Biochemist: The target is a LuxR-family two-component transcriptional regulator from Desulfomicrobium, possibly just one domain of it: MEKNNFLLVEDDHLLRMGLKSMIDMHDEYTCASDVATGREALRSFRQKPADIVLLDLLLPDMRGTEVLRKLRRIDKQVKIIVLTVCQNNEFLYETLEYGTNAYVLKSENPEEIFMAIKYALNDEIFISPKLTKNIVKDYIIATRQRKGLSSLQKLTAREIEVVKLIFDGRKSREIAEILAISIKTVDKHRSNILQKIGIHTFNELRHGGIYFLDILNQN

The starting design is a 68-residue minibinder: MTREERLRQKVREKKRQLDEAEAELAAVGGDAGEHHRKKPKFLWALIRFTWAVQELKYYLKYLKPLEQ

The two are predicted to dock like this:
Amino acid sequence: MEKNNFLLVEDDHLLRMGLKSMIDMHDEYTCASDVATGREALRSFRQKPADIVLLDLLLPDMRGTEVLRKLRRIDKQVKIIVLTVCQNNEFLYETLEYGTNAYVLKSENPEEIFMAIKYALNDEIFISPKLTKNIVKDYIIATRQRKGLSSLQKLTAREIEVVKLIFDGRKSREIAEILAISIKTVDKHRSNILQKIGIHTFNELRHGGIYFLDILNQN
Amino acid sequence: MTREERLRQKVREKKRQLDEAEAELAAVGGDAGEHHRKKPKFLWALIRFTWAVQELKYYLKYLKPLEQ
């Protein structure tokens, strides 16, 4: 069996050398390239394509999710394994959308890296077990939002404008200025929206916010 | 529980995990020369320690703005 070669993308020099050494201990693997930045990763991959990329999302020069997206544009077959401290479900879903083969948390047993590699080489997706709980949580929230989205067809045009501005991060004063209405009217709209959707705070929409905004924009 | 309270709880948890990872690394590599540093047990302890440092830094990054 030919060795699978790796591109390792990790900013921390000590961790990068440790991971390189662990990979190279396996007869079936070789870490052909290791780099500290996203730009170096893209350059290195174009010059010497890898079979497997270990990719940290927190890089000094660019978003790791953007590196992932660009790598996937270059090569549809490469196995991309995200290895990161980021437990944010938004990053998880973004990387899955862009075509990651694995999402491994640095907060778990490091041996999970090699399980993720085996899964990826078999065209299976690996996600650190700790994030399974978060995925279930997000599914429950999205299910509640689908029920609330059924109610969104009952929102007035003004209420839809208010919801969109809330997702843009605008506070009641800013919304009032943008829509040329009183702050009291904005607060009444906010209260009516929460009641119609069946949620207690607009923070409950953060976990499904991208999905919710997509629905609102299609209206 | 507030977002700040959850973050502070996470920071305390990660500080404990860092202390544990540091102790593990010291126990494995304390007296060893450079040749010991190539053993799998030492490399895993090193990886766990660096991960714990990175994880603590990550949560501290989000906590500092809330202390203002």
């Amino acid at each position: 069996m030919e060795k699978n070669n790796f591109l390792l993308v990790e900013d921390d020099h000590l961790l990068r050398m440790g991971l390189k050494s662990m990979i190279d201990m396996h007869d079936e693997y070789t870490c052909a390239s290791d780099v500290a930045t996203g730009r170096e990763a893209l350059r290195s991959f174009r010059q010497k394509p890898a079979d497997i990329v270990l990719l940290d999302l927190l890089l000094p020069d660019m978003r790791g999710t953007e590196v992932l997206r660009k790598l996937r544009r270059i090569d549809k077959q490469v196995k991309i394994i995200v290895l990161t401290v980021c437990q944010n479900n938004e990053f998880l879903y973004e990387t899955l959308e862009y075509g990651t083969n694995a999402y491994v948390l640095k907060s778990e047993n490091p041996e999970e890296i090699f399980m993720a590699i085996k899964y990826a080489l078999n065209d299976e997706i690996f996600i650190s077990p700790k994030l399974t709980k978060n995925i279930v949580k997000d599914y429950i929230i999205a299910t509640r939002q689908r029920k609330g989205l059924s109610s969104l067809q009952k929102l007035t045009a003004r209420e839809i404008e208010v919801v969109k501005l809330i997702f843009d991060g605008r506070k009641s004063r800013e919304i009032a200025e943008i829509l040329a209405i009183s702050i009291k009217t904005v607060d009444k709209h906010r209260s009516n929206i929460l009641q119609k959707i069946g949620i207690h705070t607009f923070n409950e929409l953060r976990h499904g916010g991208i999905y919710f905004l997509d629905i609102l924009n299609q209206n | 529980m507030t977002r700040e309270e959850r973050l502070r709880q996470k920071v305390r948890e990660k500080k404990r995990q860092l202390d544990e990872a540091e102790a593990e690394l010291a126990a494995v590599g304390g007296d060893a020369g450079e040749h010991h540093r190539k053993k799998p047990k030492f490399l895993w302890a090193l990886i766990r320690f660096t991960w714990a440092v990175q994880e603590l830094k990550y949560y501290l990054k989000y906590l500092k703005p809330l202390e203002q």

How does it sit?

Structural biologist: All structures and outcomes here are computed predictions, not measurements. The binder's second helix does most of the touching. Its residues from P40 to W51 cover a largely nonpolar target surface that includes L14, L15, M22, M25 and P110. Binder R48 pairs with target E111, and binder Q54 hydrogen-bonds to target E10 and K106. On the binder's first helix, K10 and K14 lie near the like-charged target K130.

Biochemist: The first step combines W51->F and E55->A. Binder W51 touches target L15, L83, K106, P110 and I113, while E55 rests on target S107. Gain, loss or neutral for binding?

Structural biologist: A large predicted gain, making this the baseline. F51 trades target I113 for S107, and A55 only grazes target V85. Binder K10, E13 and R48 gain polar contacts with target Q87, K130 and the E108 backbone, respectively. The smaller ring may fit better, or removing an acid near E108 may help; the two cannot be separated.

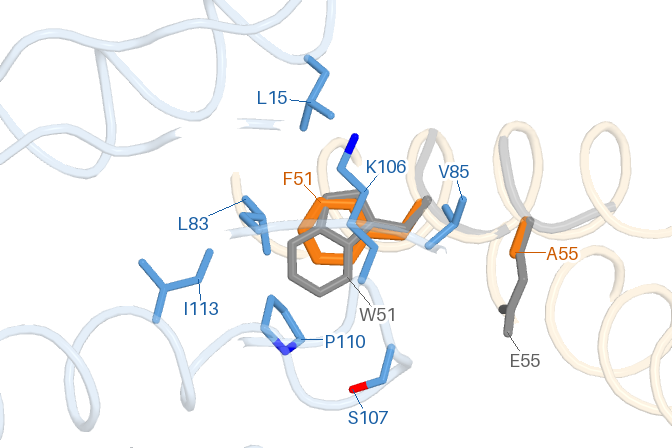
W51->F and E55->A near target L15, V85, K106 and S107, with old side chains gray, new ones orange and target residues blue. Dashes in these pictures mark polar contacts in a single prediction; a bond that most other predictions lack is treated as absent in the text.

Biochemist: Binder Q17 hydrogen-bonds to target E108. What does Q17->V do to the strength of the complex?

Structural biologist: Nothing notable is predicted, so the baseline stays. Valine rests against E108 without bonding to it, which suggests that hydrogen bond is dispensable.

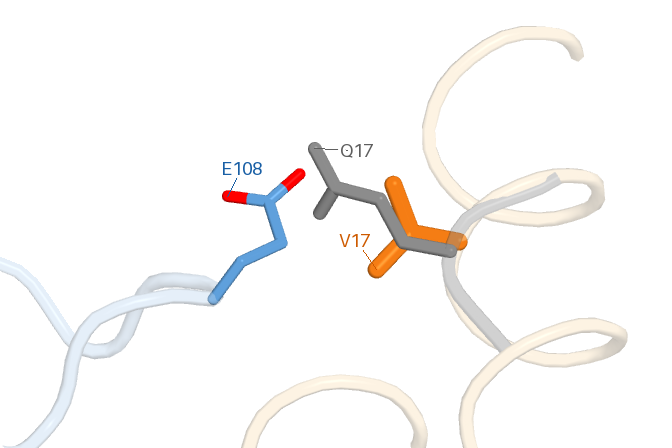
Q17->V beside target E108.

Biochemist: Binder Q54 hydrogen-bonds to target E10 and K106. Is Q54->Y a tighter or looser binder than the baseline?

Structural biologist: Far looser in the prediction, with no reliable placement on the target. Glutamine's amide can donate to an acid and accept from a lysine at once. A bulky ring probably cannot reproduce that geometry.

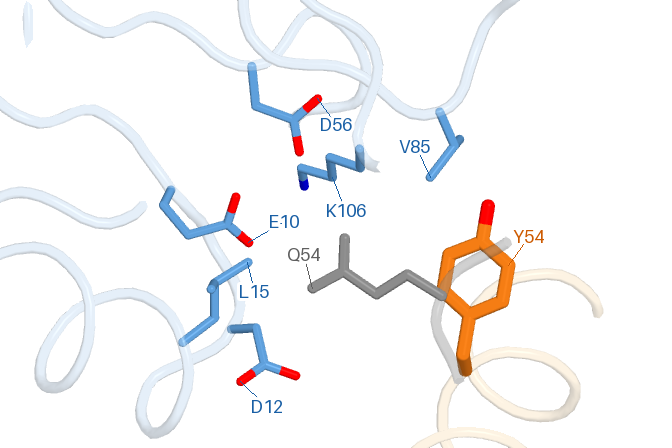
Q54->Y laid onto the earlier design's pose, near target E10, D56 and K106.

Biochemist: Next come F51->S and Y58->F. Binder F51 touches target L15, L83, K106, S107 and P110; binder Y58 touches target L58, V85 and C86. Does the variant retain, exceed or fall short of the baseline's binding?

Structural biologist: It retains it, as modelled, and the baseline stands. F58 keeps the same partners, while S51 reaches only K106. Binder W44 picks up target I113, which might compensate, but the contacts don't really explain why losing the ring costs so little.

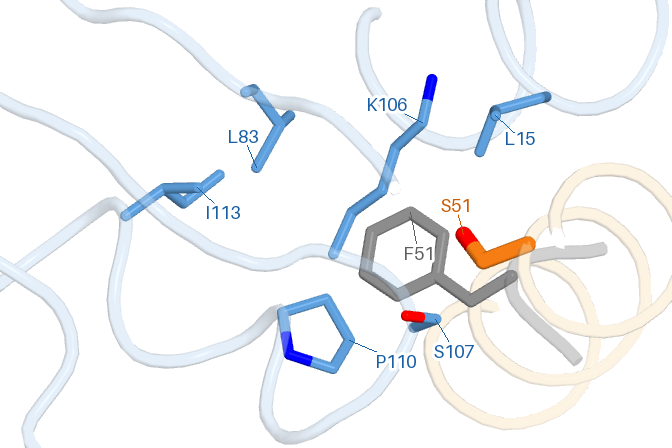
F51->S among target L15, L83, K106 and P110.

Biochemist: Back to binder Q54, bonded to target E10 and K106. Is Q54->R bad news for binding?

Structural biologist: Yes, predicted binding suffers badly, and no dependable pose emerges. Arginine could pair with E10 in principle, but it is longer, cannot accept a hydrogen bond from K106 and would likely repel it.

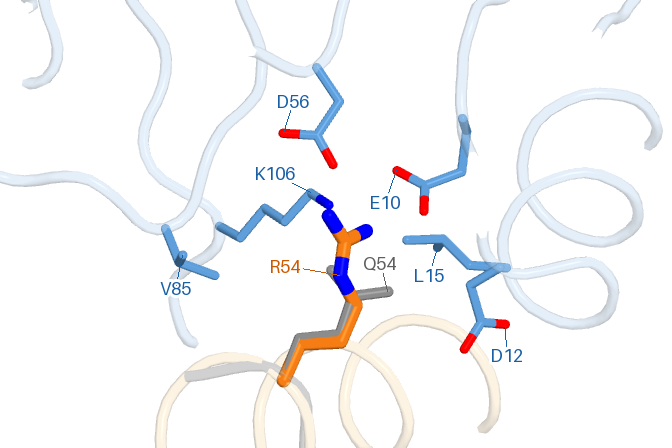
Q54->R laid onto the earlier design's pose, near target E10, D56 and K106.

Biochemist: Now I47->E with Y59->M. Binder I47 contacts target L15, G18, L19, M22 and P110, while Y59 just brushes target V85 and Q87. A stronger or weaker candidate?

Structural biologist: Much weaker, it seems; the prediction cannot settle on a bound arrangement. Burying a charge in that nonpolar patch is the likelier cause, though the methionine's share is unknown.

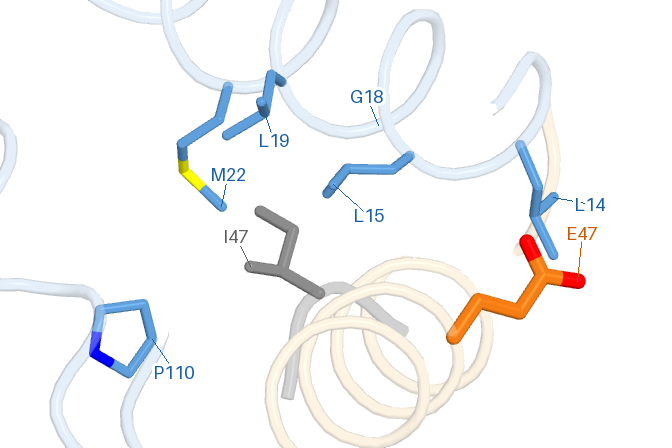
I47->E laid onto the earlier design's pose, among target L15, L19, M22 and P110.

Biochemist: Binder L46 leans on target L14. How would you label L46->F: gain, loss or neutral?

Structural biologist: A predicted loss. The ring still meets L14, but binder I47 loses target G18 and binder T50 loses L14. The rigid bulk may nudge its neighbors off the surface.

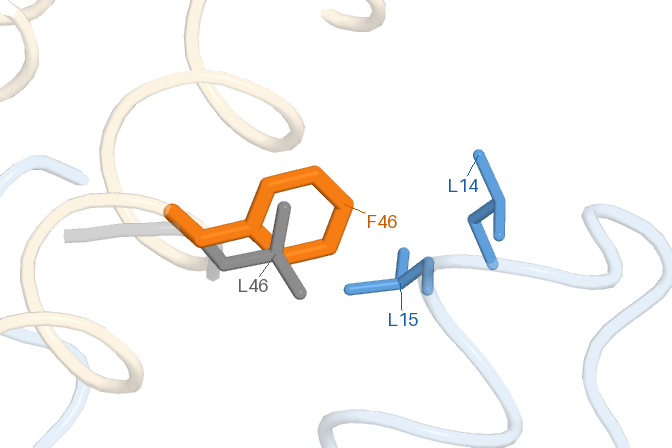
L46->F beside target L14 and L15.

Biochemist: And I47->V, where the isoleucine meets target L15, G18, L19, M22 and P110? What happens to the complex?

Structural biologist: It is expected to weaken. Valine keeps all those partners except G18. Being one carbon smaller, it probably fills the space less well.

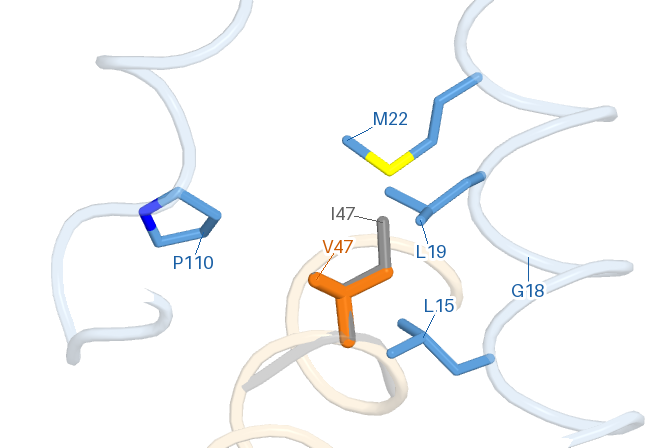
I47->V among target L15, G18, L19, M22 and P110.

Biochemist: Binder A55 hardly reaches target V85. Is A55->R tighter or looser?

Structural biologist: Predicted tighter, and it becomes the baseline. Arginine lies against target S107 and hydrogen-bonds to the backbone of K106 and S107. Its reach and hydrogen-bond donors appear to suit this loop, even though the binder's K10 and E13 lose their links to target Q87 and K130.

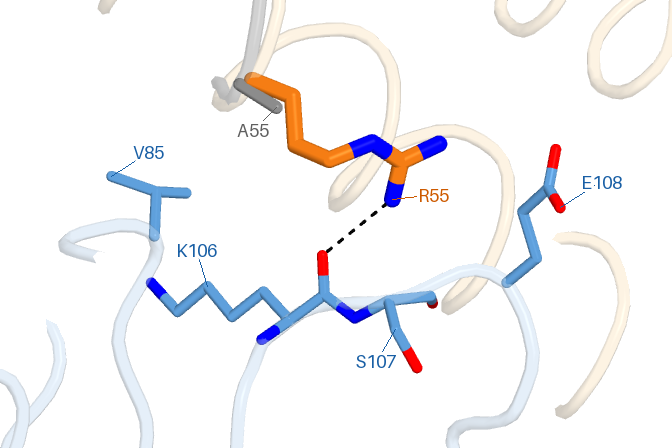
A55->R near target V85, K106, S107 and E108.

Biochemist: Binder T50 sits against target L14 and L15. Does T50->P match, exceed or fall short of the baseline?

Structural biologist: It falls far short in the prediction. Proline touches the same two leucines, so the contacts offer no explanation. It lacks a backbone amide hydrogen, however, and probably strains the middle of the binding helix.

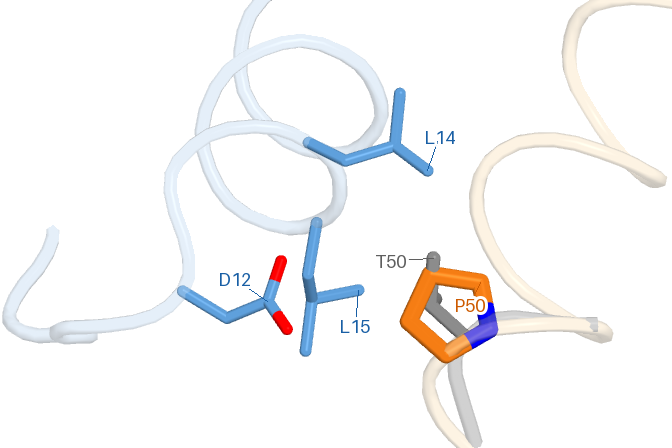
T50->P near target D12, L14 and L15.

Biochemist: Is L46->M bad news, given that the binder's leucine rests on target L14?

Structural biologist: No, the predicted news is neutral, and we keep the baseline. Methionine still touches L14, and binder R55 gains a salt bridge to target E108. A flexible chain may fit where the phenylalanine ring was awkward.

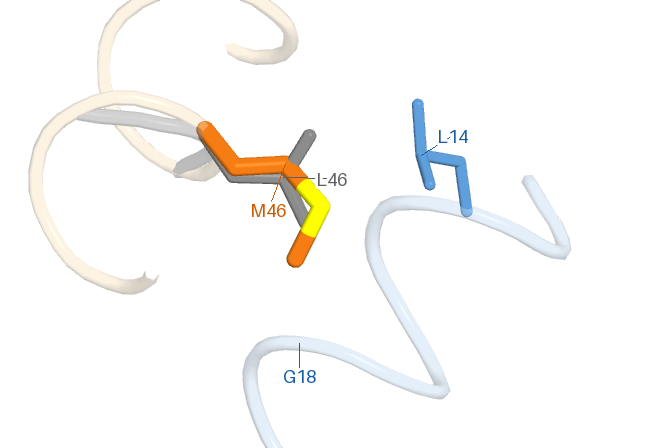
L46->M near target L14 and G18.

Biochemist: Binder P40 touches target M25. Would P40->K make a stronger or weaker candidate?

Structural biologist: Much stronger, by the prediction, so this is the new baseline. Lysine contacts both target M22 and M25, and binder H36 now reaches M25. On the first helix, binder K14 leaves target K130 for a salt bridge with E108, which binder K10 also touches as Q17 lets go. Lysine's long hydrocarbon stem may suit the methionines, and removing proline may relax the helix.

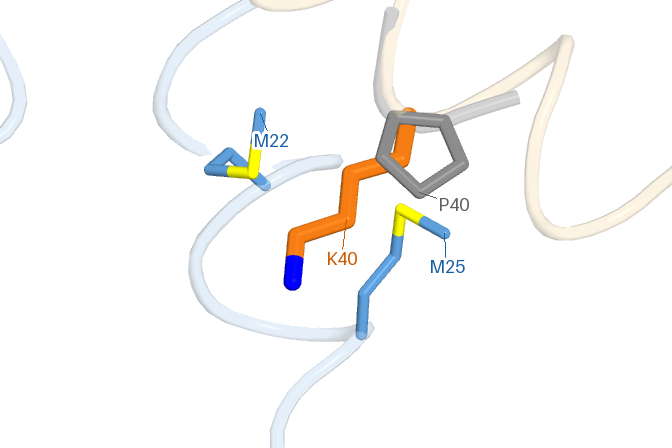
P40->K beside target M22 and M25.

Biochemist: Binder Y58 covers target L58, V85 and C86. Is Y58->E a gain, a loss or neutral?

Structural biologist: Neutral for computed binding, leaving the baseline in place. Glutamate keeps only V85, so the ring's other contacts apparently contribute little.

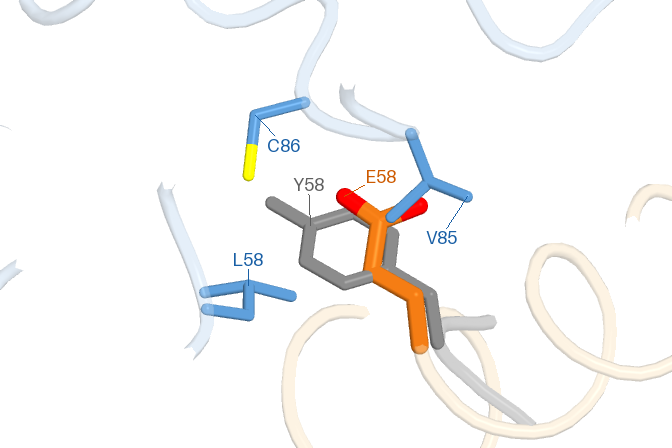
Y58->E near target L58, V85 and C86.

Biochemist: Consider K40->E with F51->K. Binder K40 lies on target M22 and M25, and F51 on target L15, L83, K106, S107 and P110. What does the pair do to the complex?

Structural biologist: It weakens it greatly in the prediction, leaving no trustworthy pose. Lysine at 51 would put a positive charge among nonpolar groups and beside K106, while glutamate offers the methionines a shorter stem. Either or both could be responsible.

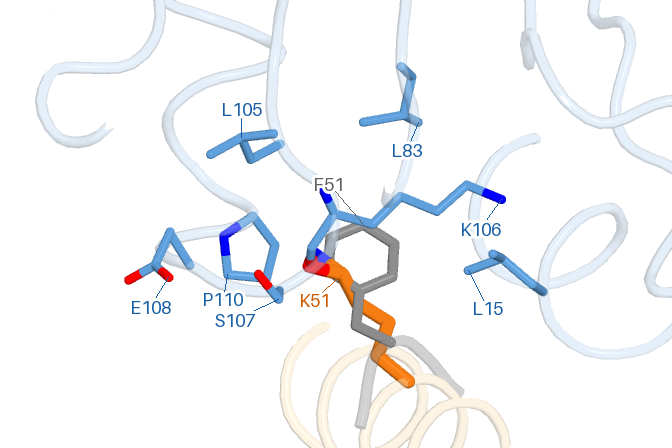
F51->K near target L15, L83, K106 and P110.

Biochemist: Now K10->I with F51->Y. Binder K10 forms a salt bridge with target E108, and F51 has those same five partners. Tighter or looser?

Structural biologist: Neither; predicted affinity is about level, so the baseline holds. Tyrosine keeps all five, while isoleucine scarcely reaches E108, and binder R48 loses its bond to the E108 backbone. The hydroxyl seems tolerated and the salt bridge optional, unless their effects cancel.

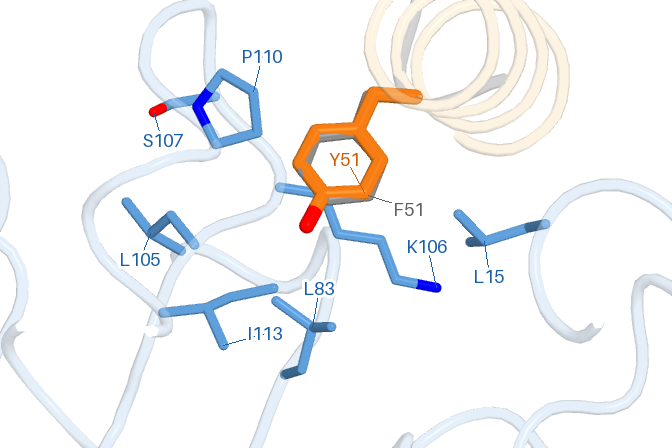
F51->Y near target L15, L83, K106, S107 and P110.

Biochemist: Take I47->L, with the isoleucine still against target L15, G18, L19, M22 and P110. Does it retain, exceed or fall short of baseline binding?

Structural biologist: It is predicted to retain it, without displacing the baseline. Leucine keeps only L19 and P110, while binder F51 gains target I113. Since leucine also loses G18, that contact alone is unlikely to explain valine's result. Nonpolar volume may matter more.

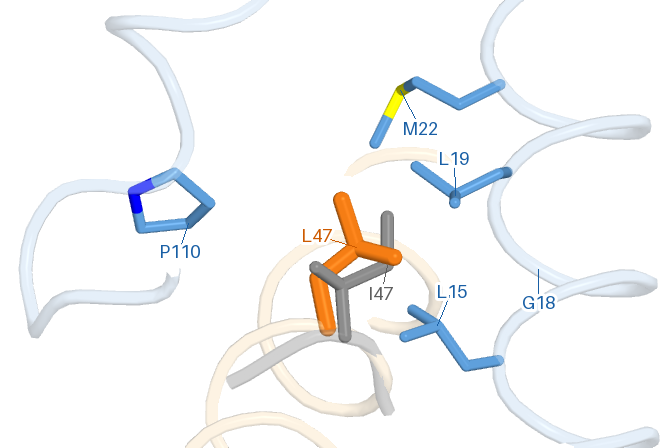
I47->L among target L15, G18, L19, M22 and P110.

Biochemist: What about W44->V with F51->V? Binder W44 spans target M22, P110, E111 and F114, and F51 touches target L15, L83, K106, S107 and P110. Bad news?

Structural biologist: Yes, modelled binding suffers. V44 keeps only M22 and P110, V51 only K106 and S107, and binder R48 loses its salt bridge to target E111. Serine at 51 was tolerated in another pairing, so I suspect the missing tryptophan, but neither replacement is isolated.

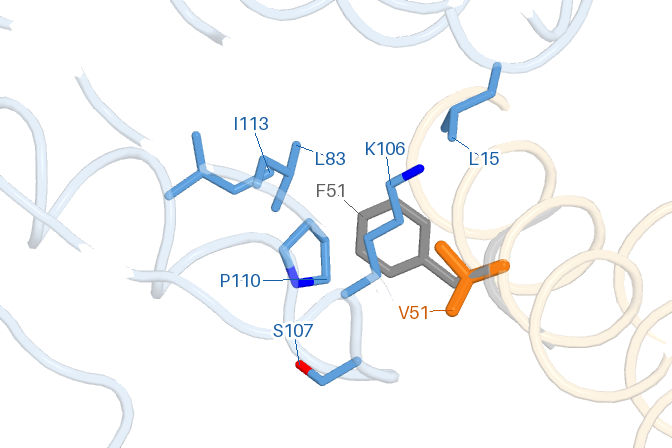
F51->V near target L15, L83, K106, S107 and P110.

Biochemist: Which design comes out best overall?

Structural biologist: The one carrying P40->K, W51->F and E55->R, the arginine arriving by way of alanine. It has a confidently modelled interface and is predicted to bind far better than the start: MTREERLRQKVREKKRQLDEAEAELAAVGGDAGEHHRKKKKFLWALIRFTFAVQRLKYYLKYLKPLEQ

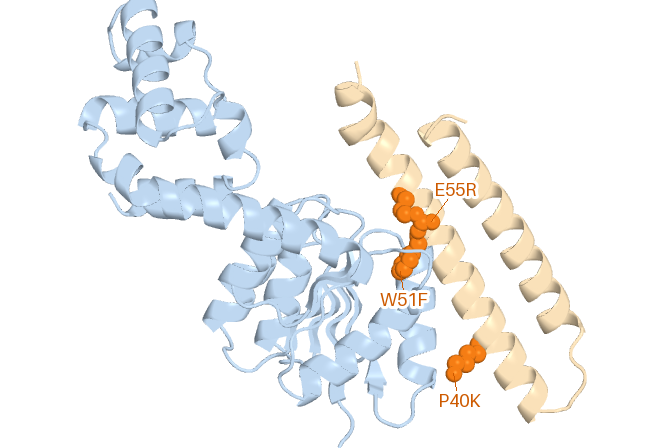
The whole final complex, with the target pale blue, the binder pale orange and side chains that differ from the start as orange spheres.

Biochemist: So what does this target want from a binder?

Structural biologist: The predictions favor an unbroken helix laying nonpolar side chains across target L14, L15, L19, M22 and P110. That means isoleucine or leucine at binder position 47, leucine or methionine at 46, and probably tryptophan at 44. Phenylalanine or tyrosine suits 51, although a ring there is not always required.

They also favor glutamine at 54 to bridge target E10 and K106, arginine at 55 to reach the loop from K106 to E108, and lysine at 40 over the two methionines. Arginine at 48 pairs with target E111 in the best design, but is never varied. Binder positions 17 and 58 look forgiving.

They disfavor tyrosine or arginine at 54, proline at 50, phenylalanine at 46 and valine at 47. Charges at 47 and 51 also look risky, though that evidence comes only from paired replacements.